Target, an anti-sigma factor from Actinomycetota (possibly a single domain of it): MISMVGAGSERDARASIELQPQDEAGNWPMQVLVRGLEPSRDRDDFYELWLTRDGRTIASCGRFIVAGGLTTVQLSVPYGLRRYDGWVVTRAGSDEILLTTS

Starting nanobody, numbered sequentially like the target: QVQLQESGGGLVQAGGSLRLSCAASGSISSNNVMGWYRQAPGKEREFVAAIFSLGGTEYADSVKGRFTISRDNAKNTVYLQMNSLKPEDTAVYYCAVLGINSSGDTYWGQGTQVTVSS

The site lies mainly on the target's β-strands. The binder's CDR2 loop gathers around target Glu18, with Phe52 against a patch that includes target Leu33. CDR1 reaches target Gln31, and CDR3 meets target Leu70 and Thr72. Binder Glu58 and Asp61 form salt bridges with target Arg35 and Arg14, respectively.

All structures and outcomes here are predicted by computation, not measured in a laboratory. Each mutant is compared with the parent, the best design so far.

## Mutant 1: positions 53 and 54

The CDR2 pair p.Ser53Gly/p.Leu54Ala ranks lower than the parent. Binder Ser53 normally hydrogen-bonds to target Gln31, while Leu54 packs against target Glu18 and Gln20. The mutant has no reliable pose. Shortening both side chains may remove packing and loosen the loop.

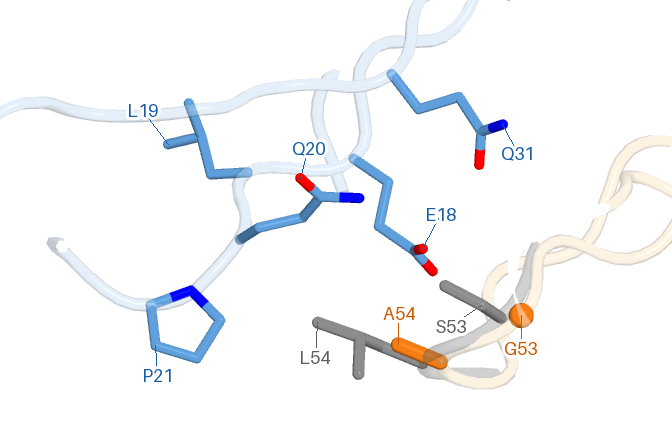
The p.Ser53Gly/p.Leu54Ala site, with old side chains gray, new ones orange and target residues, including Glu18, Gln20 and Gln31, blue. The close-ups each come from a single predicted structure, whose polar contacts are dashed; the text follows the consensus of the predictions, so the two can differ.

## Mutant 2: positions 54 and 56

With p.Leu54Asp/p.Gly56Lys, the design ranks far lower and cannot be placed confidently. Both original residues hydrogen-bond to target Glu18 through their backbones. Aspartate may repel that glutamate, and lysine, despite its complementary charge, may distort a turn suited to glycine.

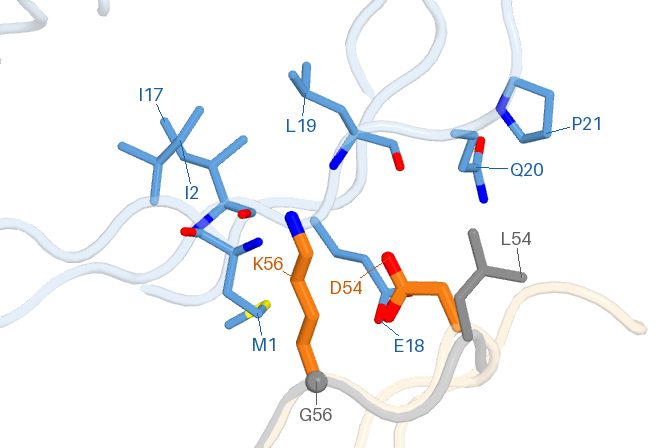
Mutant p.Leu54Asp/p.Gly56Lys laid onto the parent's pose, near target Glu18 and Gln20.

## Mutant 3: positions 52 and 55

Introducing p.Phe52Pro/p.Gly55Ser gives a far lower rank. In the parent, Phe52 packs against target Met1, Ser16, Glu18, Gln31 and Leu33, and the Gly55 backbone bonds to target Glu18. No dependable pose remains, plausibly because proline cannot cover the ring's footprint or serine strains the turn.

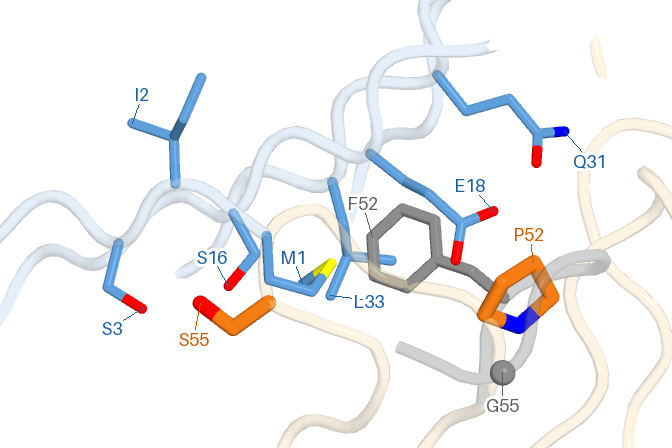
Mutant p.Phe52Pro/p.Gly55Ser on the parent's pose, beside target Met1, Glu18 and Leu33.

## Mutant 4: positions 31 and 55

The combination p.Asn31Thr/p.Gly55Trp ranks far lower. Binder Asn31 and Gly55 make backbone hydrogen bonds to target Gln31 and Glu18, respectively, but the mutant's placement is uncertain. Tryptophan may be too bulky for the turn, though threonine could share the blame.

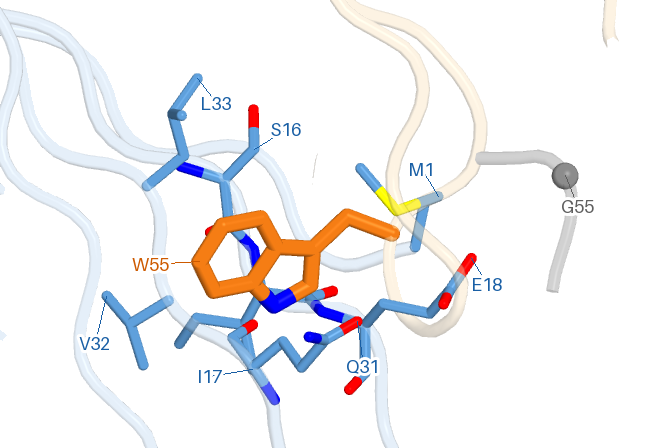
The p.Gly55Trp mutation laid onto the parent's pose, near target Met1, Ser16 and Glu18.

## Mutant 5: positions 33 and 102

Carrying p.Val33Leu/p.Ser102Asn, this mutant ranks higher and becomes the parent. In CDR1, valine only grazes target Gln31 and Leu33, whereas the longer leucine packs against both. In CDR3, Ser102 brushes target Thr72 and its replacement finds no lasting contact. Fuller packing is a plausible explanation, although neither mutation is tested alone.

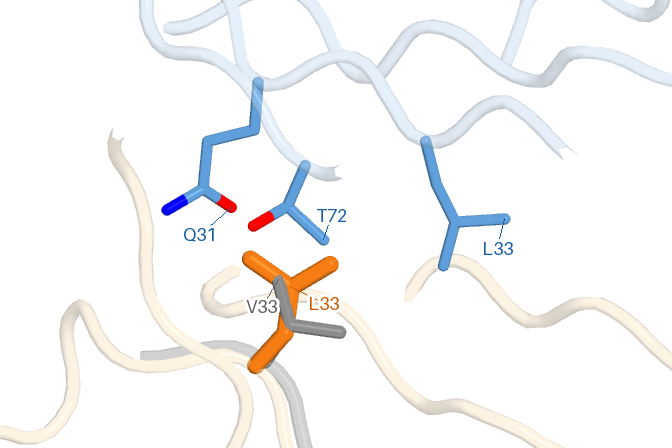
The p.Val33Leu mutation beside target Gln31, Leu33 and Thr72.

## Mutant 6: position 53

On its own, p.Ser53Ala ranks about level with the parent and is not kept. The serine hydroxyl now bonds to target Glu18, Gln20 and Gln31. Alanine gives up those bonds but retains backbone bonds to Glu18 and Gln31. The hydroxyl thus seems dispensable, perhaps because its bonds merely replace bonds to water.

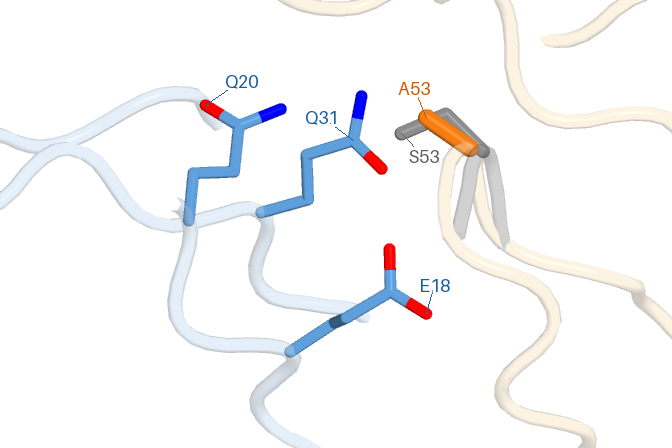
The p.Ser53Ala mutation among target Glu18, Gln20 and Gln31.

## Mutant 7: positions 52 and 55

The pair p.Phe52Ala/p.Gly55Asn ranks far lower, with no trustworthy pose. Alanine leaves only a methyl group where the ring meets the patch around target Leu33, probably opening a gap. Asparagine may also disturb the Gly55 backbone bond to target Glu18.

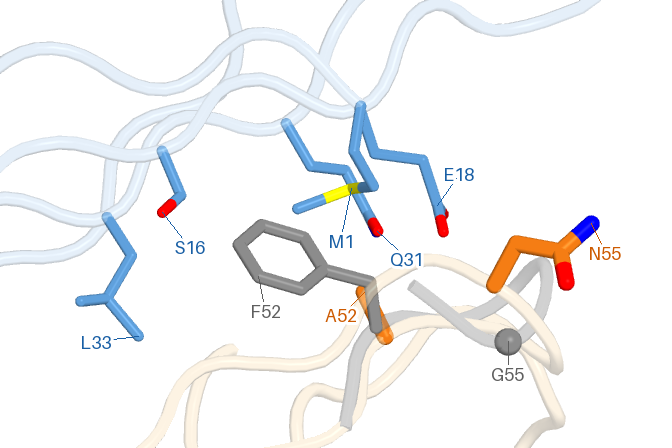
Mutant p.Phe52Ala/p.Gly55Asn on the parent's pose, near target Glu18, Gln31 and Leu33.

## Mutant 8: position 99

A single CDR3 mutation, p.Gly99Pro, ranks higher and is carried forward. Proline keeps glycine's backbone hydrogen bond to target Thr72. Nearby, binder Asn101 gains a backbone-to-backbone bond with Thr72, packs against target Val73 and bonds to the backbone of target Gln74. Proline restricts backbone rotation, so it may hold the loop in a shape that fits this strand.

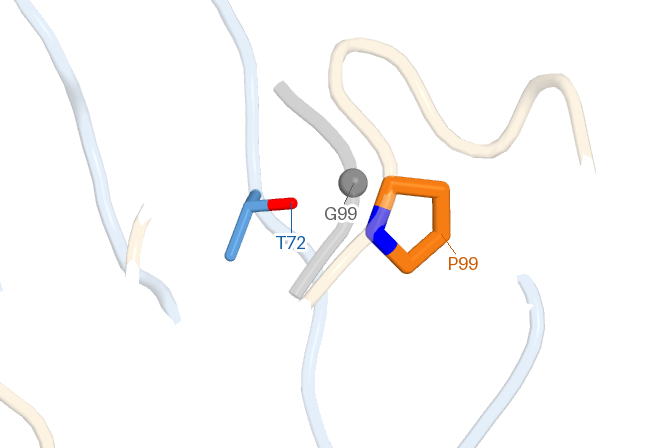
The p.Gly99Pro mutation next to target Thr72.

## Mutant 9: positions 31 and 52

The rank falls far lower with p.Asn31Met/p.Phe52Leu. Methionine preserves the backbone bond to target Gln31, and leucine keeps most of the ring's neighbors but misses target Ser16. Binder Glu58 gains packing against target Leu33, while Ile100 loses it against target Gln74. A branched hydrophobic side chain may be a poor substitute for a flat ring here.

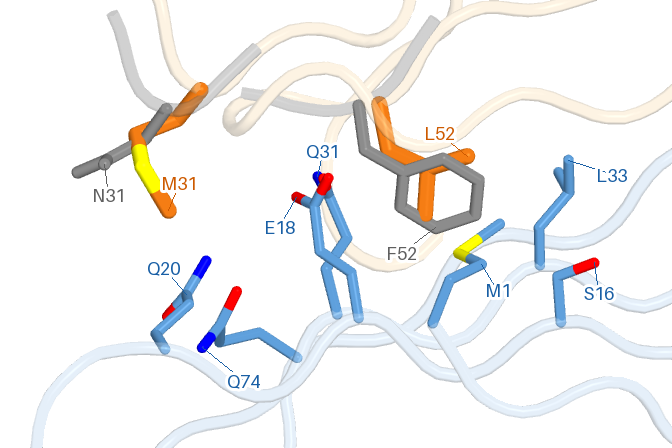
The p.Asn31Met/p.Phe52Leu mutations with target Ser16, Gln31 and Leu33.

## Mutant 10: positions 50 and 52

Next, p.Ala50Asp/p.Phe52Met ranks far lower and yields no convincing pose. Binder Ala50 lies just within reach of target Leu33, so aspartate may bury a charge against a hydrophobic surface. Flexible methionine may also fill the ring's space poorly.

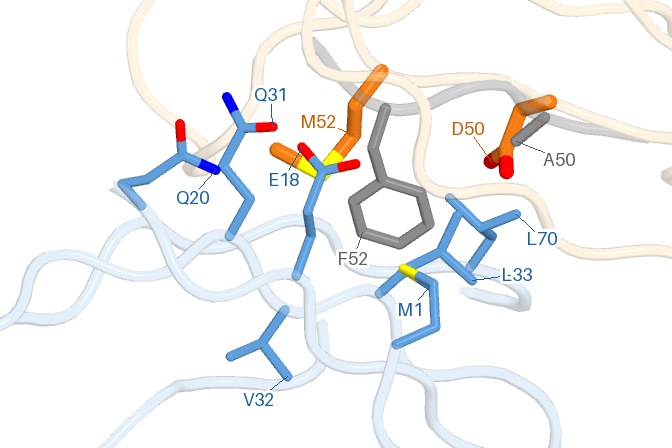
Mutant p.Ala50Asp/p.Phe52Met on the parent's pose, near target Gln31, Leu33 and Leu70.

## Mutant 11: positions 52 and 58

Combining p.Phe52Lys/p.Glu58Trp produces a far lower rank. The parent's Glu58 packs and hydrogen-bonds with target Ser16 and pairs with target Arg35. Tryptophan cannot form that salt bridge, and lysine puts a charge in the ring's place. Either could explain the lack of a settled pose.

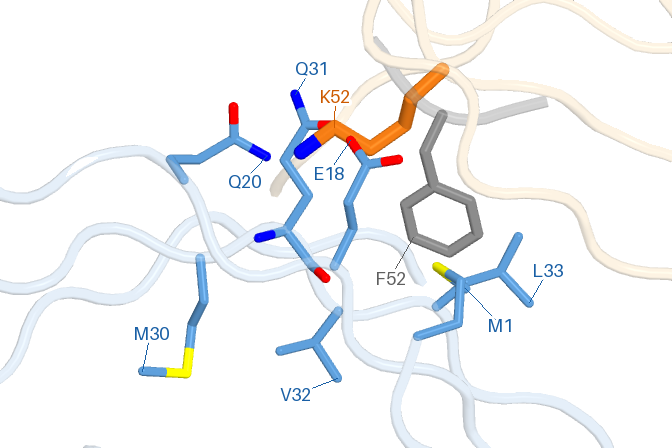
The p.Phe52Lys mutation laid onto the parent's pose, among target Glu18, Gln31 and Leu33.

## Mutant 12: positions 52 and 53

The mutant p.Phe52Leu/p.Ser53Thr ranks far lower. Threonine keeps serine's backbone bonds and its side-chain bond to target Gln31, but loses the one to target Gln20. As in mutant 9, leucine misses target Ser16, and the packing of binder Glu58 and Ile100 shifts. That repetition points toward the leucine without isolating it.

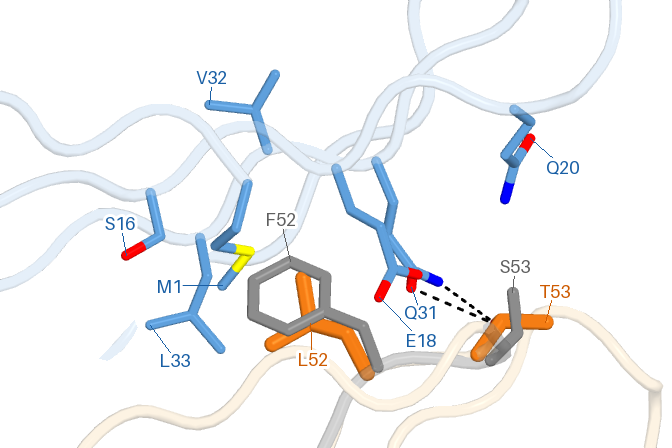
The p.Phe52Leu/p.Ser53Thr mutations near target Ser16, Gln20 and Gln31.

## Mutant 13: positions 56 and 58

With p.Gly56Asn/p.Glu58Gln, the design ranks lower. Asparagine keeps the backbone bond to target Glu18, adds a side-chain bond and packs against it and target Met1. Glutamine trades the salt bridge with target Arg35 for a neutral hydrogen bond. Binder Ser53 loses its backbone bonds and its link to target Gln20, while CDR3 gains contacts. The added contacts apparently fail to offset the lost charge pairing or the disturbed CDR2.

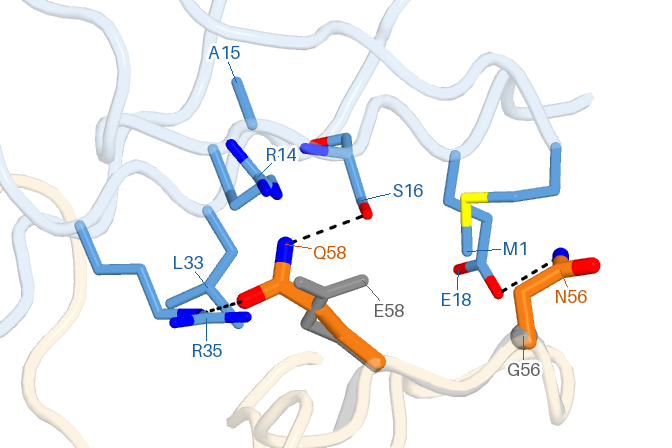
The p.Gly56Asn/p.Glu58Gln mutations beside target Met1, Ser16, Glu18 and Arg35.

## Mutant 14: positions 103 and 105

The CDR3 pair p.Ser103Gly/p.Asp105Glu ranks higher, making it the new parent. Neither position touches the target consistently, before or after. However, binder Ile100 exchanges packing against target Gln74 for a backbone-to-backbone bond, and Asn102 settles against target Phe64 and Val73 as Asn101 gives up its Thr72 bond and Val73 packing. The benefit seems indirect, through a reshaped loop, and cannot be assigned to either mutation.

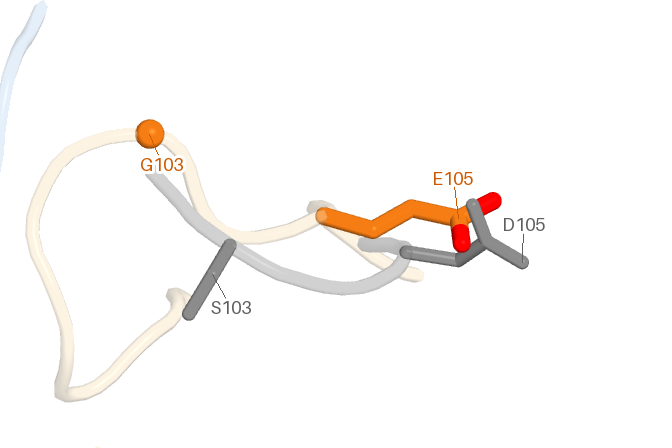
The p.Ser103Gly/p.Asp105Glu mutations, with no target residue close enough to draw.

## Mutant 15: position 53

Alone, p.Ser53Glu ranks far lower. Glutamate retains the backbone bond to target Glu18 but loses serine's bonds to target Gln31. Binder Asn102 also leaves target Phe64 and Val73, although CDR3 finds other hydrogen bonds. Since alanine is tolerated, the likely problem is added bulk or negative charge beside Glu18.

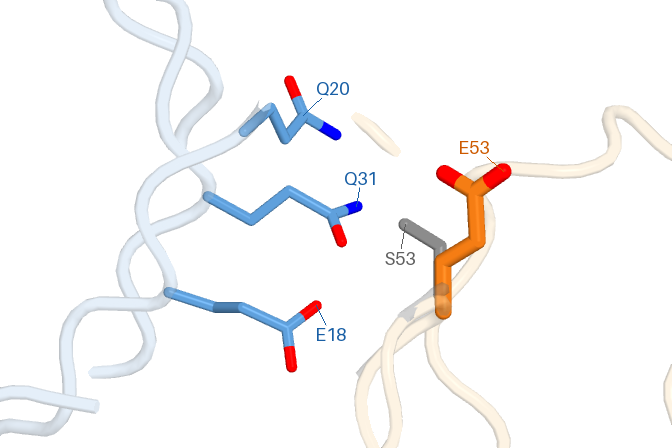
The p.Ser53Glu mutation among target Glu18, Gln20 and Gln31.

## Mutant 16: positions 100 and 101

Introducing p.Ile100Phe/p.Asn101Met leads to a lower rank. Phenylalanine packs against target Gln74 but lacks isoleucine's backbone bond to it. Methionine, like the asparagine it replaces, only skims target Thr72. Backbone pairing may be worth more here than extra hydrophobic surface.

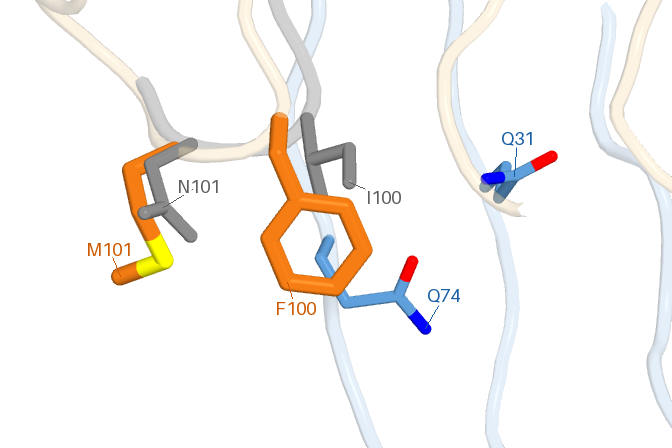
The p.Ile100Phe/p.Asn101Met mutations with target Gln31 and Gln74.

## Mutant 17: position 33

With p.Leu33Ile, the rank is essentially unchanged, and the parent stays. Isoleucine still packs against target Gln31 but meets target Thr72 instead of target Leu33. Binder Asn31 gains hydrogen bonds to target Gln31 and Gln74, while Asp61 loses its salt bridge with target Arg14. These exchanges appear to balance.

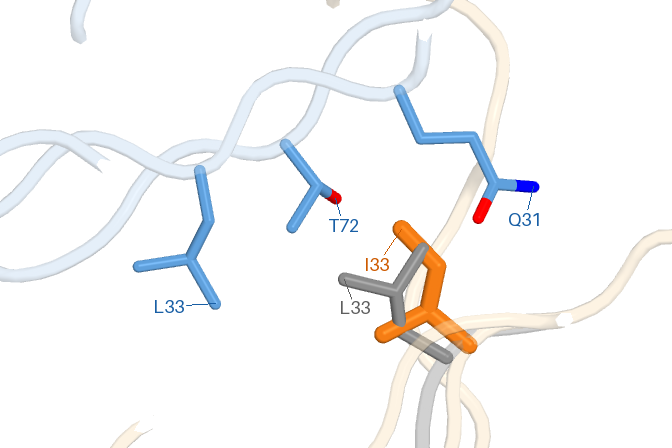
The p.Leu33Ile mutation beside target Gln31, Leu33 and Thr72.

## Mutant 18: positions 31 and 99

The combination p.Asn31Tyr/p.Pro99Asn ranks far lower. Tyrosine loses the backbone bond to target Gln31 and only brushes target Ala67. Asn99 reaches the backbone of target Thr72 through its side chain, replacing proline's backbone bond. Binder Asn102 loses its hold on target Phe64, Ile65 and Val73. Tyrosine's bulk or the loss of proline's rigidity could be responsible.

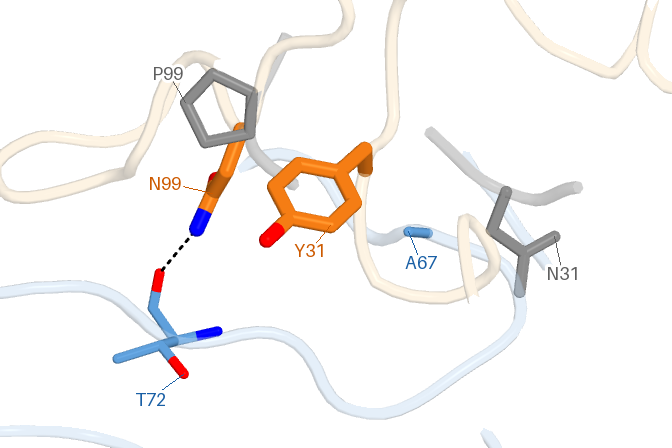
The p.Asn31Tyr/p.Pro99Asn mutations near target Ala67 and Thr72, with the parent laid onto the new pose.

## Mutant 19: positions 52 and 101

The pair p.Phe52Lys/p.Asn101Gln ranks far lower and has no reliable pose. Binder Asn101 has only a marginal contact with target Thr72, whereas Phe52 packs broadly around target Leu33. Replacing the ring with a charged chain is therefore the likelier cause.

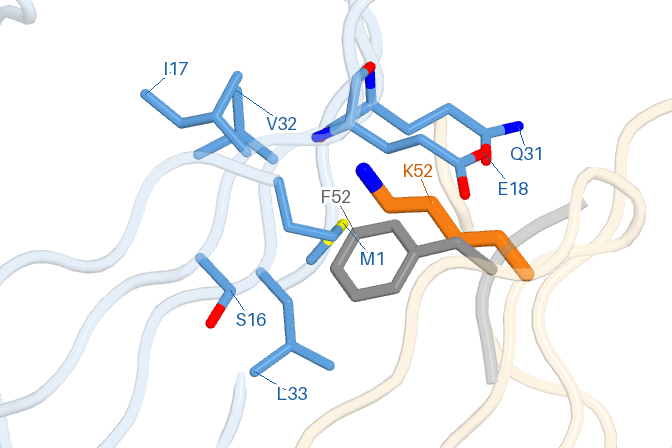
The p.Phe52Lys mutation laid onto the parent's pose, near target Ser16, Glu18 and Leu33.

## The resulting design

The best design overall is mutant 14, carrying p.Val33Leu/p.Gly99Pro/p.Ser102Asn/p.Ser103Gly/p.Asp105Glu. It ranks far higher than the starting nanobody, and its interface is predicted with confidence.

Final sequence: QVQLQESGGGLVQAGGSLRLSCAASGSISSNNLMGWYRQAPGKEREFVAAIFSLGGTEYADSVKGRFTISRDNAKNTVYLQMNSLKPEDTAVYYCAVLPINNGGETYWGQGTQVTVSS

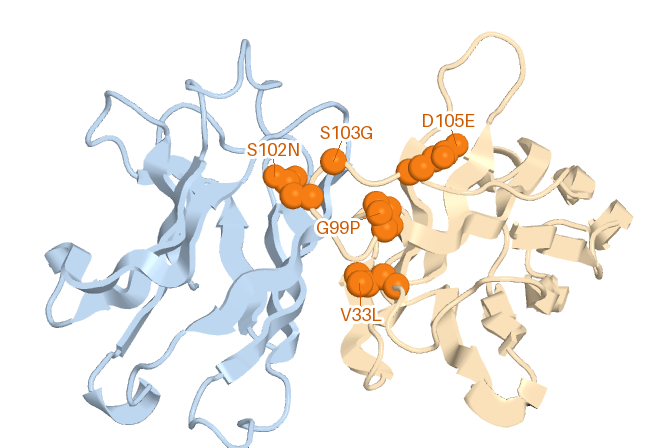
The final complex, with the target pale blue, the binder pale orange and side chains that differ from the start as orange spheres.

## What the target wants

The predictions favor keeping CDR2 intact. Its Phe52 ring covers the patch around target Leu33, and every mutant replacing it ranks far lower, though each has a second mutation. Position 53 suits small, uncharged serine or alanine. Leu54, Gly55 and Gly56 present their backbones to target Glu18, so bulk in place of the glycines and nearby acidic side chains are best avoided.

Around this core, the models favor leucine or isoleucine at binder position 33, the Asn31 backbone against target Gln31, and Glu58 opposite target Arg35. Binder Phe47 and Leu98 supply hydrophobic packing against target Leu70.

In CDR3, predicted binding appears to depend on loop shape. The favored arrangement has Pro99 and Ile100 bonding through their backbones to target Thr72 and Gln74, with Asn102 against target Phe64, Ile65 and Val73, and Gly103 and Glu105 away from the interface. Avoid trading those backbone bonds for larger side chains.